# Designing a minibinder against a squalene cyclase N-terminal domain

At the very start of the target chain sits a methionine, a flexible, sulfur-bearing side chain that marks one end of the binding site. The target is a squalene cyclase N-terminal domain-containing protein from a marine sediment metagenome, and the sequence used here may be just one domain of it. Every complex described is a computer model, and every outcome is a prediction drawn from such models, not a measurement.

The target sequence: MKALLDLLTERQRQSGMWSADHDDGHTSQDWDRFIRCRLDEFYSDNPGGGTTPERRRRELMIHIAALALAALEADDRGGLAMRT

The starting binder, a 93-residue minibinder: SNKLKQEKLEAKSHKKFKALLQRLLAIAAEAQAILDKGKKADPKDIEKTINKLKGIKKGAAAEAKIAHPSVKTLFKLQKVAAQQIEDLLKALQ

Folding the sequences together gives this model.
């Protein structure tokens, strides 16, 4: 129940910030950079404040899953997501 | 002009997705309260919440048919989420 709802909530937040045309212009290197940014924080000694490290790592994993889904949707639309 | 029409459809579809998701989240909170009661839950509350989830599934399916391609899959996932919650509640009946 919670995992899919958390994913949908993050996708809704992201879609309020970036259009499909914006996402379609991102290459594999762009999506890799976005995901690696979250992974770098995930493995840091002190992930972002205001909560426990475990809760922040869950948020980062949700962000990563949502970014992967956005990349797949952009690929389905014929965007650049699978171009290196 | 077609680009502008697609941008307007995209914005409208995302607004509808947000609205339906907010309703689903409220229903999910109701469902969690029922699940916390377990076998002590009122059968009428279970049935009412299941009927709300059926409404979400119907709404998500309808929106998926007319949605901008950027949100079509997201509406389908809302339907899946509503079904998962419905199945949890049905297990209490």

From the target's Met1, the site runs along a helix bearing Leu4, Leu5 and Leu8, with Leu69 nearby. It then turns more polar, at Arg11, Gln12, Ser15, Ser19, Glu73 and Arg77. The binder meets this surface mainly with its first and third helices. Each round mutates the baseline, meaning the best design so far, and compares the variant with it.

## Round 1: methionine in place of Phe17

According to the prediction, methionine in place of Phe17 makes the binder no better or worse at holding the target. In the binder's first helix, the phenylalanine ring lies against the target's Leu8 and Gln12. Methionine keeps only the Gln12 contact. A flexible, nonpolar chain seems to be an adequate substitute for the ring, but it offers no gain, and Phe17 stays.

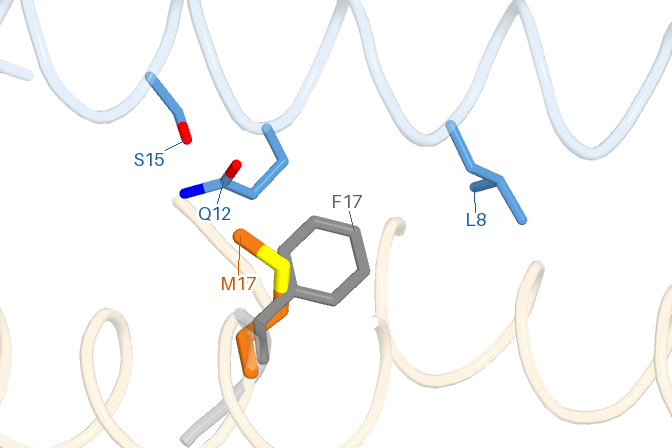
Methionine in place of Phe17 near the target's Leu8, Gln12 and Ser15, with the old side chain gray, the new one orange and target residues blue. In every panel, a dashed line is a polar contact in that particular model; some don't hold up in repeat predictions, and the text doesn't count them.

## Round 2: tyrosine in place of Lys3, tryptophan in place of Leu77

Set this double mutant against the baseline, and the predicted advantage goes to the baseline. The binder's Lys3 only grazes the target's Asp21, and tyrosine finds no lasting partner. In the third helix, tryptophan meets the target's Leu8 and Leu69, as leucine does.

Elsewhere, the binder's His14 gains a hydrogen bond to the backbone of the target's Ser15, while its Pro69 loses the target's Arg77. The bulky indole may shift the fit, but either mutation could be responsible. Both are dropped.

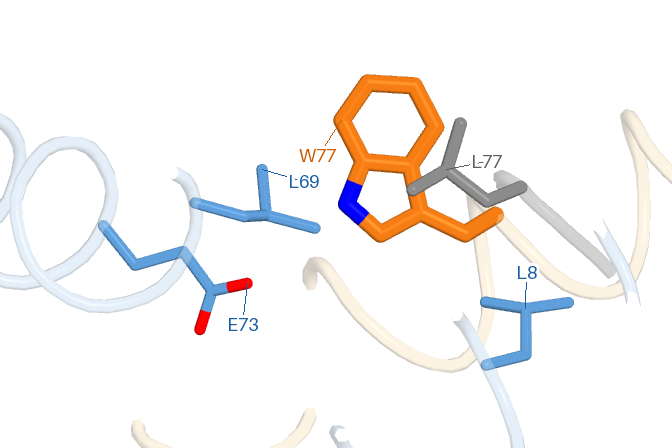
Tryptophan in place of Leu77, with the target's Leu8, Leu69 and Glu73.

## Round 3: glutamine in place of Leu77, histidine in place of Leu88

These two mutations make predicted binding weaker. In the baseline, the binder's Leu77 meets the target's Leu8 and Leu69, and its Leu88 meets Met1. The variant cannot be placed reliably on the target, so its contacts are unknown. Making two nonpolar contacts polar at once plausibly reduces the reward for burying them away from water. The baseline stands.

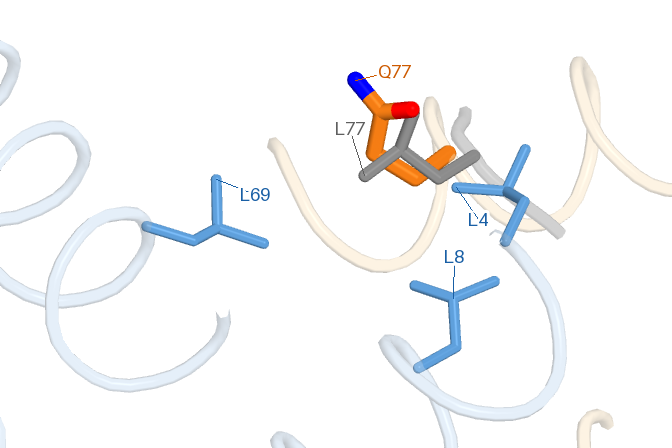
Glutamine in place of Leu77, with the target's Leu4, Leu8 and Leu69.

## Round 4: glutamine in place of Leu88

With glutamine in place of Leu88, the computed binding verdict is steady. Leucine, near the end of the binder's third helix, rests against the target's Met1, whereas glutamine only brushes it. This contact therefore appears to contribute little, perhaps because a polar group at the rim can stay in water. Leu88 is retained.

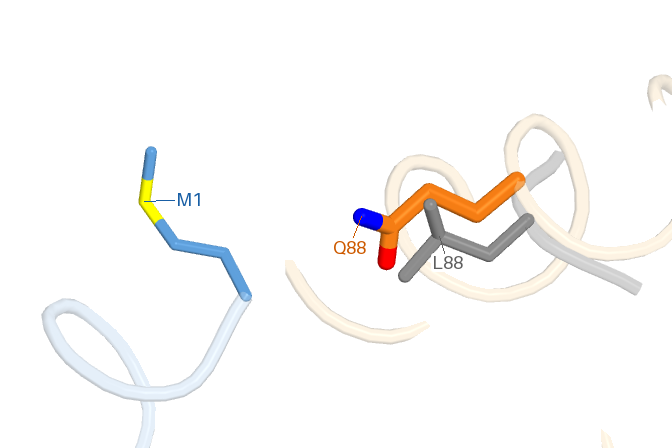
Glutamine in place of Leu88, beside the target's Met1.

## Round 5: tyrosine in place of Leu77

With tyrosine in place of Leu77, the binder is expected to hold the target as before. Tyrosine preserves leucine's contacts with the target's Leu8 and Leu69, and also reaches the target's Glu73, forming a hydrogen bond. Meanwhile, the binder's Pro69 loses the target's Arg77.

The position evidently accepts an aromatic ring. A new hydrogen bond need not bring a net gain, since both partners must give up water to make it. The baseline keeps leucine.

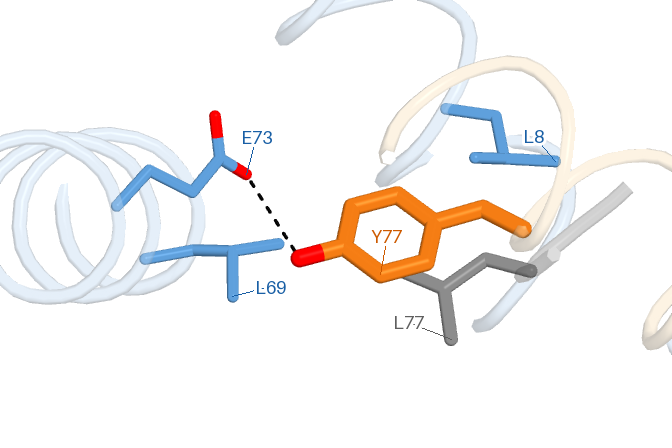
Tyrosine in place of Leu77, with the target's Leu8, Leu69 and Glu73.

## Round 6: lysine in place of Ile85

The prediction is that lysine in place of Ile85 makes the binder far worse at holding the target. Isoleucine, in the binder's third helix, sits against the target's Met1, and with lysine no dependable arrangement of the complex emerges. A likely explanation is that a charged group is costly in this nonpolar spot. The mutation is discarded.

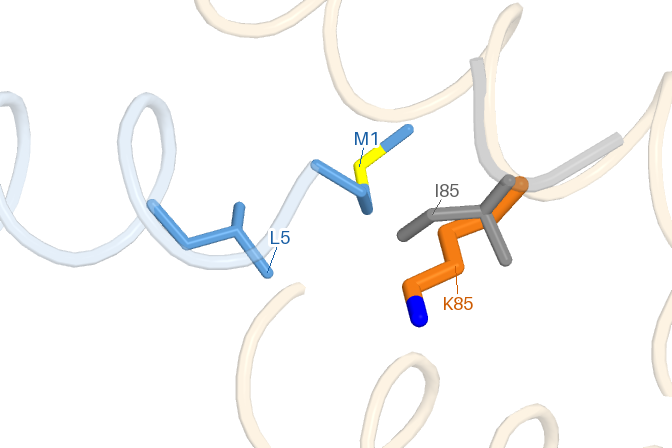
Lysine in place of Ile85, near the target's Met1 and Leu5.

## Round 7: arginine in place of Lys90

Arginine in place of Lys90 ties with the baseline in predicted binding. Neither side chain, at this late position in the binder's third helix, makes a persistent contact with the target. Exchanging one positive charge for another away from the interface would be expected to matter little, and Lys90 remains.

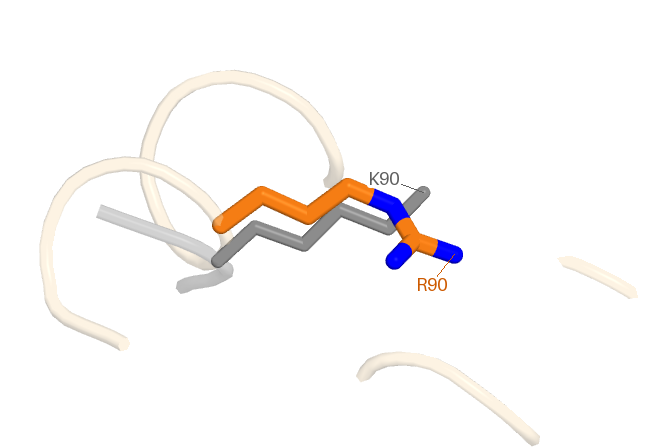
Arginine in place of Lys90, with no target residue close enough to be drawn.

## Round 8: tryptophan in place of Phe17, methionine in place of Lys18

Together, these mutations weaken modelled binding. Both baseline residues lean on the target's Gln12, and the binder's Phe17 also reaches Leu8. The variant's position on the target is too uncertain to read contacts from. Tryptophan may be too large, or the loss of lysine's charge may matter; the pair cannot separate these ideas. Neither mutation is kept.

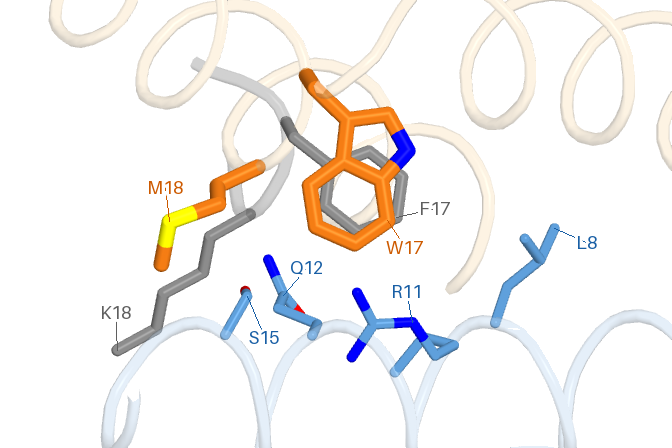
Tryptophan in place of Phe17 and methionine in place of Lys18, with the target's Leu8, Arg11, Gln12 and Ser15.

## Round 9: tryptophan in place of Ser70

For tryptophan in place of Ser70, the predicted binding verdict is greatly worsened. This serine lies in the binder loop before the third helix, just within reach of the target's Ala20 and Arg77. With tryptophan, the model finds no convincing complex. A residue with only faint contacts may still occupy a tight space, or help shape its loop. Ser70 stays.

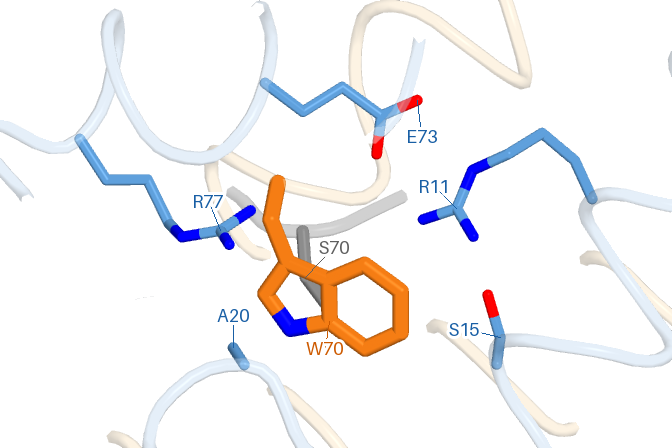
Tryptophan in place of Ser70, with the target's Arg11, Ser15, Ala20, Glu73 and Arg77.

## Round 10: glutamine in place of His14

Once glutamine is put in place of His14, the binder is predicted to hold the target more tightly. Histidine, in the binder's first helix, touches the target's Ser15 and hydrogen bonds to it. Glutamine still touches that residue, but its hydrogen bond goes to the backbone.

The flexible amide may meet this polar spot with better geometry than a rigid ring can. The backbone bond alone is probably not the whole story, since histidine makes one in round 2. This variant becomes the baseline.

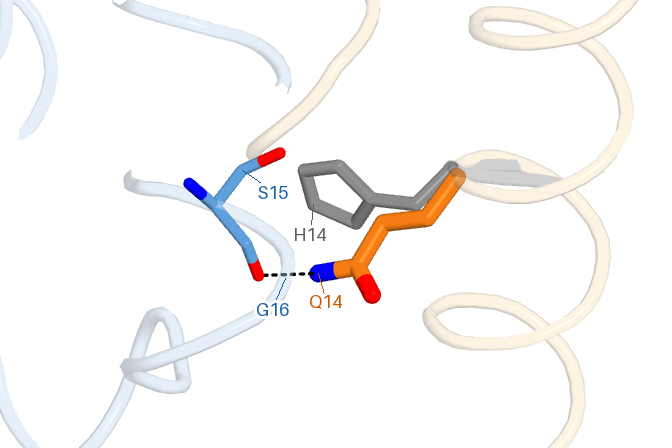
Glutamine in place of His14, beside the target's Ser15 and Gly16.

## Round 11: phenylalanine in place of Ala28

According to the model, phenylalanine in place of Ala28 leaves the binder worse at holding the target. Alanine, in the binder's first helix, scarcely reaches the target's Met1 and Leu5. The ring contacts both, and the binder's Gln84 also gains Met1.

However, the binder's Gln32, Val80 and Pro69 lose the target's Met1, Leu4 and Arg77, respectively. Losses this widespread suggest that the ring acts as a wedge and tilts the binder. Ala28 is retained.

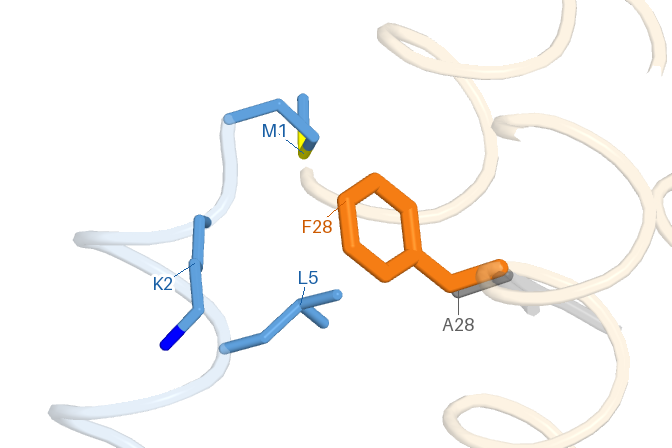
Phenylalanine in place of Ala28, with the target's Met1, Lys2 and Leu5.

## Round 12: glutamate in place of Ser70, alanine in place of Leu88

Between this variant and the baseline, the baseline has a large predicted advantage. The binder's Ser70 lies lightly against the target's Ala20, Glu73 and Arg77, while its Leu88 covers Met1. The variant yields no trustworthy binding geometry.

Glutamate could crowd the loop or repel the target's Glu73. Rounds 4 and 9 make position 70 the likelier culprit, although alanine at 88 is never tested alone. Both mutations are dropped.

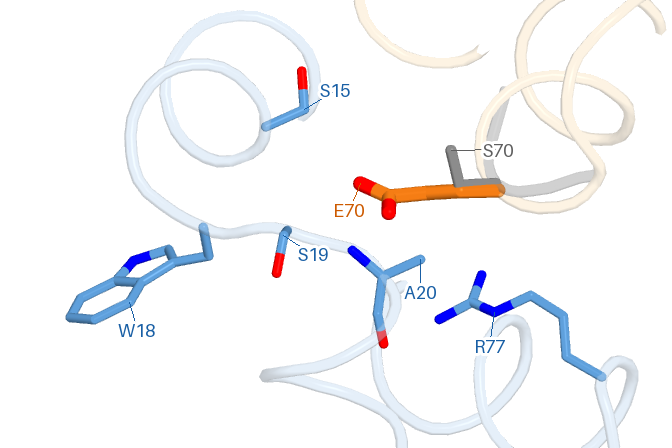
Glutamate in place of Ser70, with the target's Ser15, Trp18, Ser19, Ala20 and Arg77.

## Round 13: glutamine in place of Lys18, leucine in place of His68

This pair makes computed binding weaker. Glutamine keeps lysine's contact with the target's Gln12, while leucine, in the binder's loop, gives up histidine's slight contact with Ala20.

The larger changes occur nearby. The binder's Glu10 loses both its contact with the target's Ser19 and its hydrogen bond to the Ala20 backbone, and Gln14 loses its bond to the Ser15 backbone. The binder's Ser70 gains the target's Arg77, apparently too little to compensate. Which mutation causes the shift is unclear, and neither is kept.

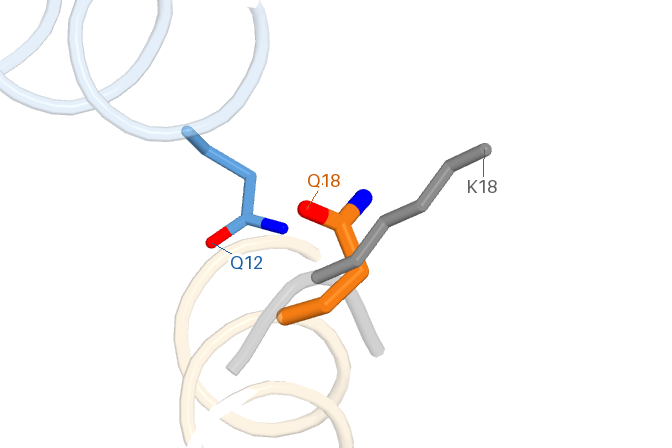
Glutamine in place of Lys18, beside the target's Gln12.

## Round 14: isoleucine in place of Leu24, phenylalanine in place of Leu74

With these two mutations, the modelled binding verdict is worsened. The binder's Leu24 fits against the target's Leu5, which isoleucine, branching closer to the backbone, hardly reaches. Phenylalanine retains Leu74's contacts with the target's Arg11 and Glu73.

The binder's Gln14 adds a hydrogen bond to the target's Ser15, but its Phe17 loses Leu8. Looser packing along the target's leucines may explain the result, though neither mutation is isolated. The baseline is unchanged.

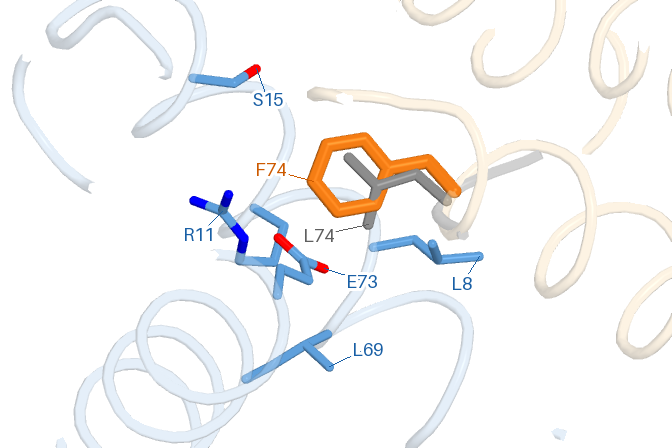
Phenylalanine in place of Leu74, with the target's Leu8, Arg11, Ser15, Leu69 and Glu73.

## Round 15: leucine in place of Glu10, phenylalanine in place of Leu88

Carrying both mutations, the binder is expected to hold the target more loosely. The binder's Glu10 contacts the target's Ser19 and hydrogen bonds to the Ala20 backbone. Leucine's side chain cannot hydrogen bond, and it only skims Ala20. Phenylalanine at 88 keeps the contact with the target's Met1.

The binder's loop also resettles: His68 and Ser70 gain contacts around the target's Glu73 and Arg77, including a hydrogen bond, while Pro69 loses Arg77. The binder's Gln14 loses its bond to the target's Ser15 backbone. As in round 13, losing both backbone bonds is a plausible cause, and the variant is set aside.

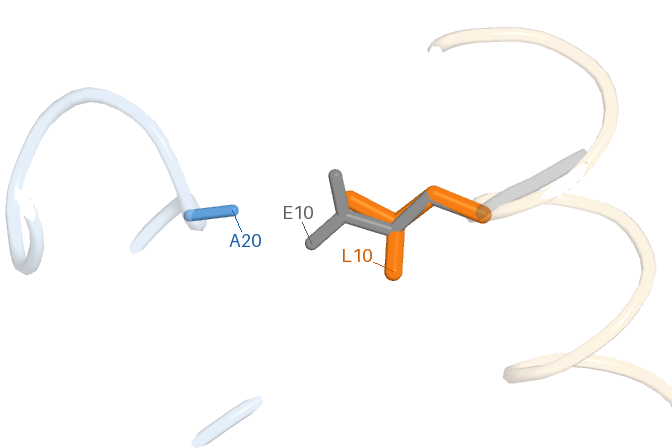
Leucine in place of Glu10 near the target's Ala20, with the old binder laid onto the new pose.

## Round 16: threonine in place of Leu24, arginine in place of Ala81

According to the prediction, these mutations make the binder much worse at holding the target. In the baseline, the binder's Leu24 and Ala81 meet the target's Leu5 and Leu4, respectively. The variant has no well-defined position on the target. Threonine is shorter and more polar than leucine, and arginine brings bulk and charge where only a methyl group sat. Either could disrupt this nonpolar patch, and neither is adopted.

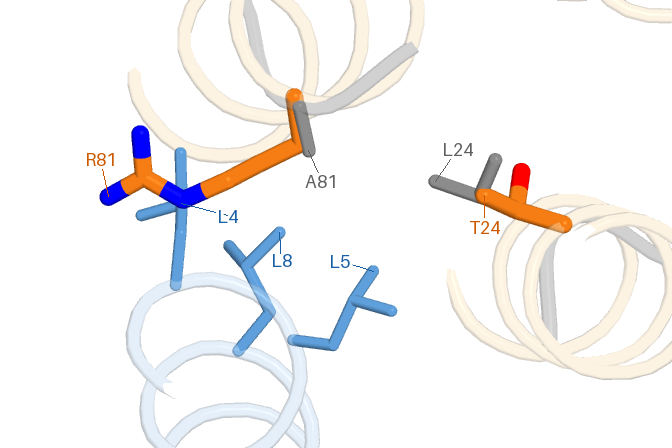
Arginine in place of Ala81 and threonine in place of Leu24 near the target's Leu4, Leu5 and Leu8, with the variant laid onto the earlier design's pose.

## Round 17: glutamine in place of Val71

Compare glutamine in place of Val71 with the baseline, and a large predicted advantage goes to the variant. Valine, in the binder's loop, has no consistent target contact, and glutamine only grazes the target's Ser15. So faint a contact does not explain so large an effect. A polar side chain may suit these surroundings or favor a useful loop shape, but that is conjecture. Gln71 joins Gln14 in the new baseline.

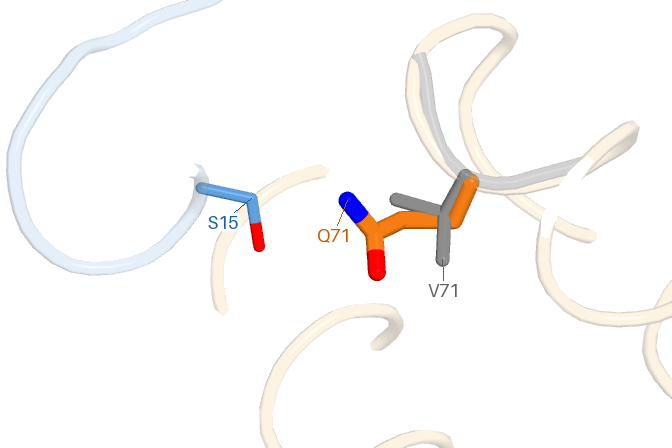
Glutamine in place of Val71, near the target's Ser15.

## Round 18: serine in place of Ala60, valine in place of Ile85

These two mutations make predicted binding stronger. Position 60, in the binder's second helix, has no regular target contact as either alanine or serine. At 85, valine maintains isoleucine's contact with the target's Met1, staying nonpolar with one carbon fewer. It may fit more comfortably, or serine may act through the binder's fold; the contacts do not tell us which. Both are carried forward.

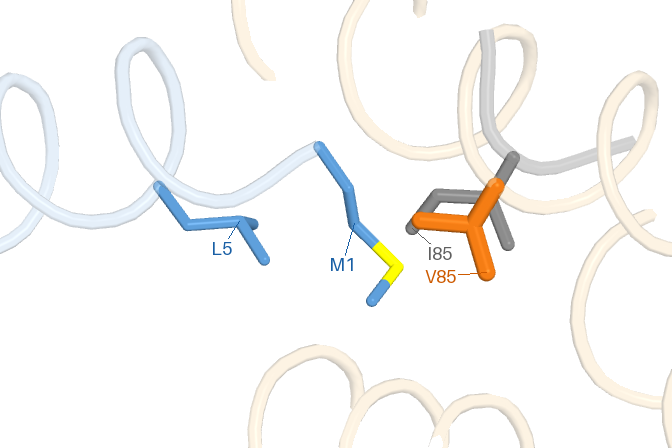
Valine in place of Ile85, with the target's Met1 and Leu5.

## The final design

The best design overall is the round 18 variant: SNKLKQEKLEAKSQKKFKALLQRLLAIAAEAQAILDKGKKADPKDIEKTINKLKGIKKGSAAEAKIAHPSQKTLFKLQKVAAQQVEDLLKALQ

It carries glutamine in place of His14, serine in place of Ala60, glutamine in place of Val71 and valine in place of Ile85. It is predicted to bind far better than the starting design, and its interface is modelled with confidence.

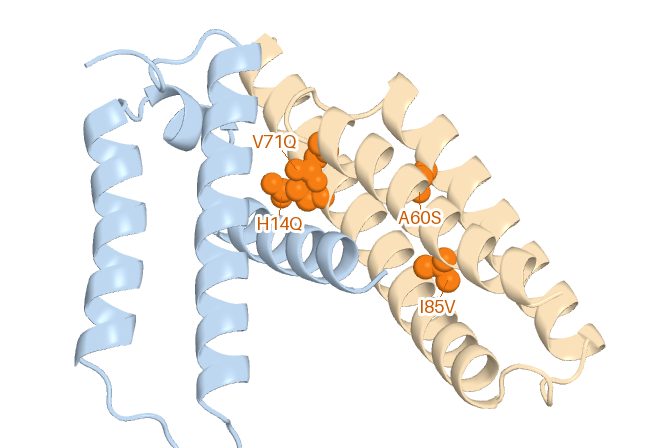
The whole final complex, with the target pale blue, the binder pale orange and the side chains that differ from the start as orange spheres.

## What this target wants from a binder

The predictions favor a close, largely nonpolar fit along the target's first helix. The binder's Phe17, Leu21 and Leu77 cover the target's Leu8, with Leu21 also reaching Thr9 and Gln12. Binder residues Leu24 and Leu25 meet the target's Leu5, Val80 and Ala81 meet Leu4, and Gln32, Val85 and Leu88 surround Met1. There is some latitude: methionine at binder position 17, tyrosine at 77 and glutamine at 88 are each tolerated.

At the polar end, the predictions favor side chains that can hydrogen bond to the target's backbone, with the binder's Glu10 reaching Ala20 and Gln14 reaching Ser15. The binder's Lys18, Thr73 and Leu74 rest against the target's Gln12, Glu73 and Arg11, respectively. In the binder's loop, the models prefer a small serine at 70 and, for unclear reasons, glutamine at 71.

They disfavor lysine at binder position 85 and large rings at 28 and 70. Paired mutations also suggest, less firmly, avoiding bulk and charge at 81, shorter-reaching residues at 24 and a nonpolar residue at 10. An added contact is worth judging by what happens to the rest of the interface.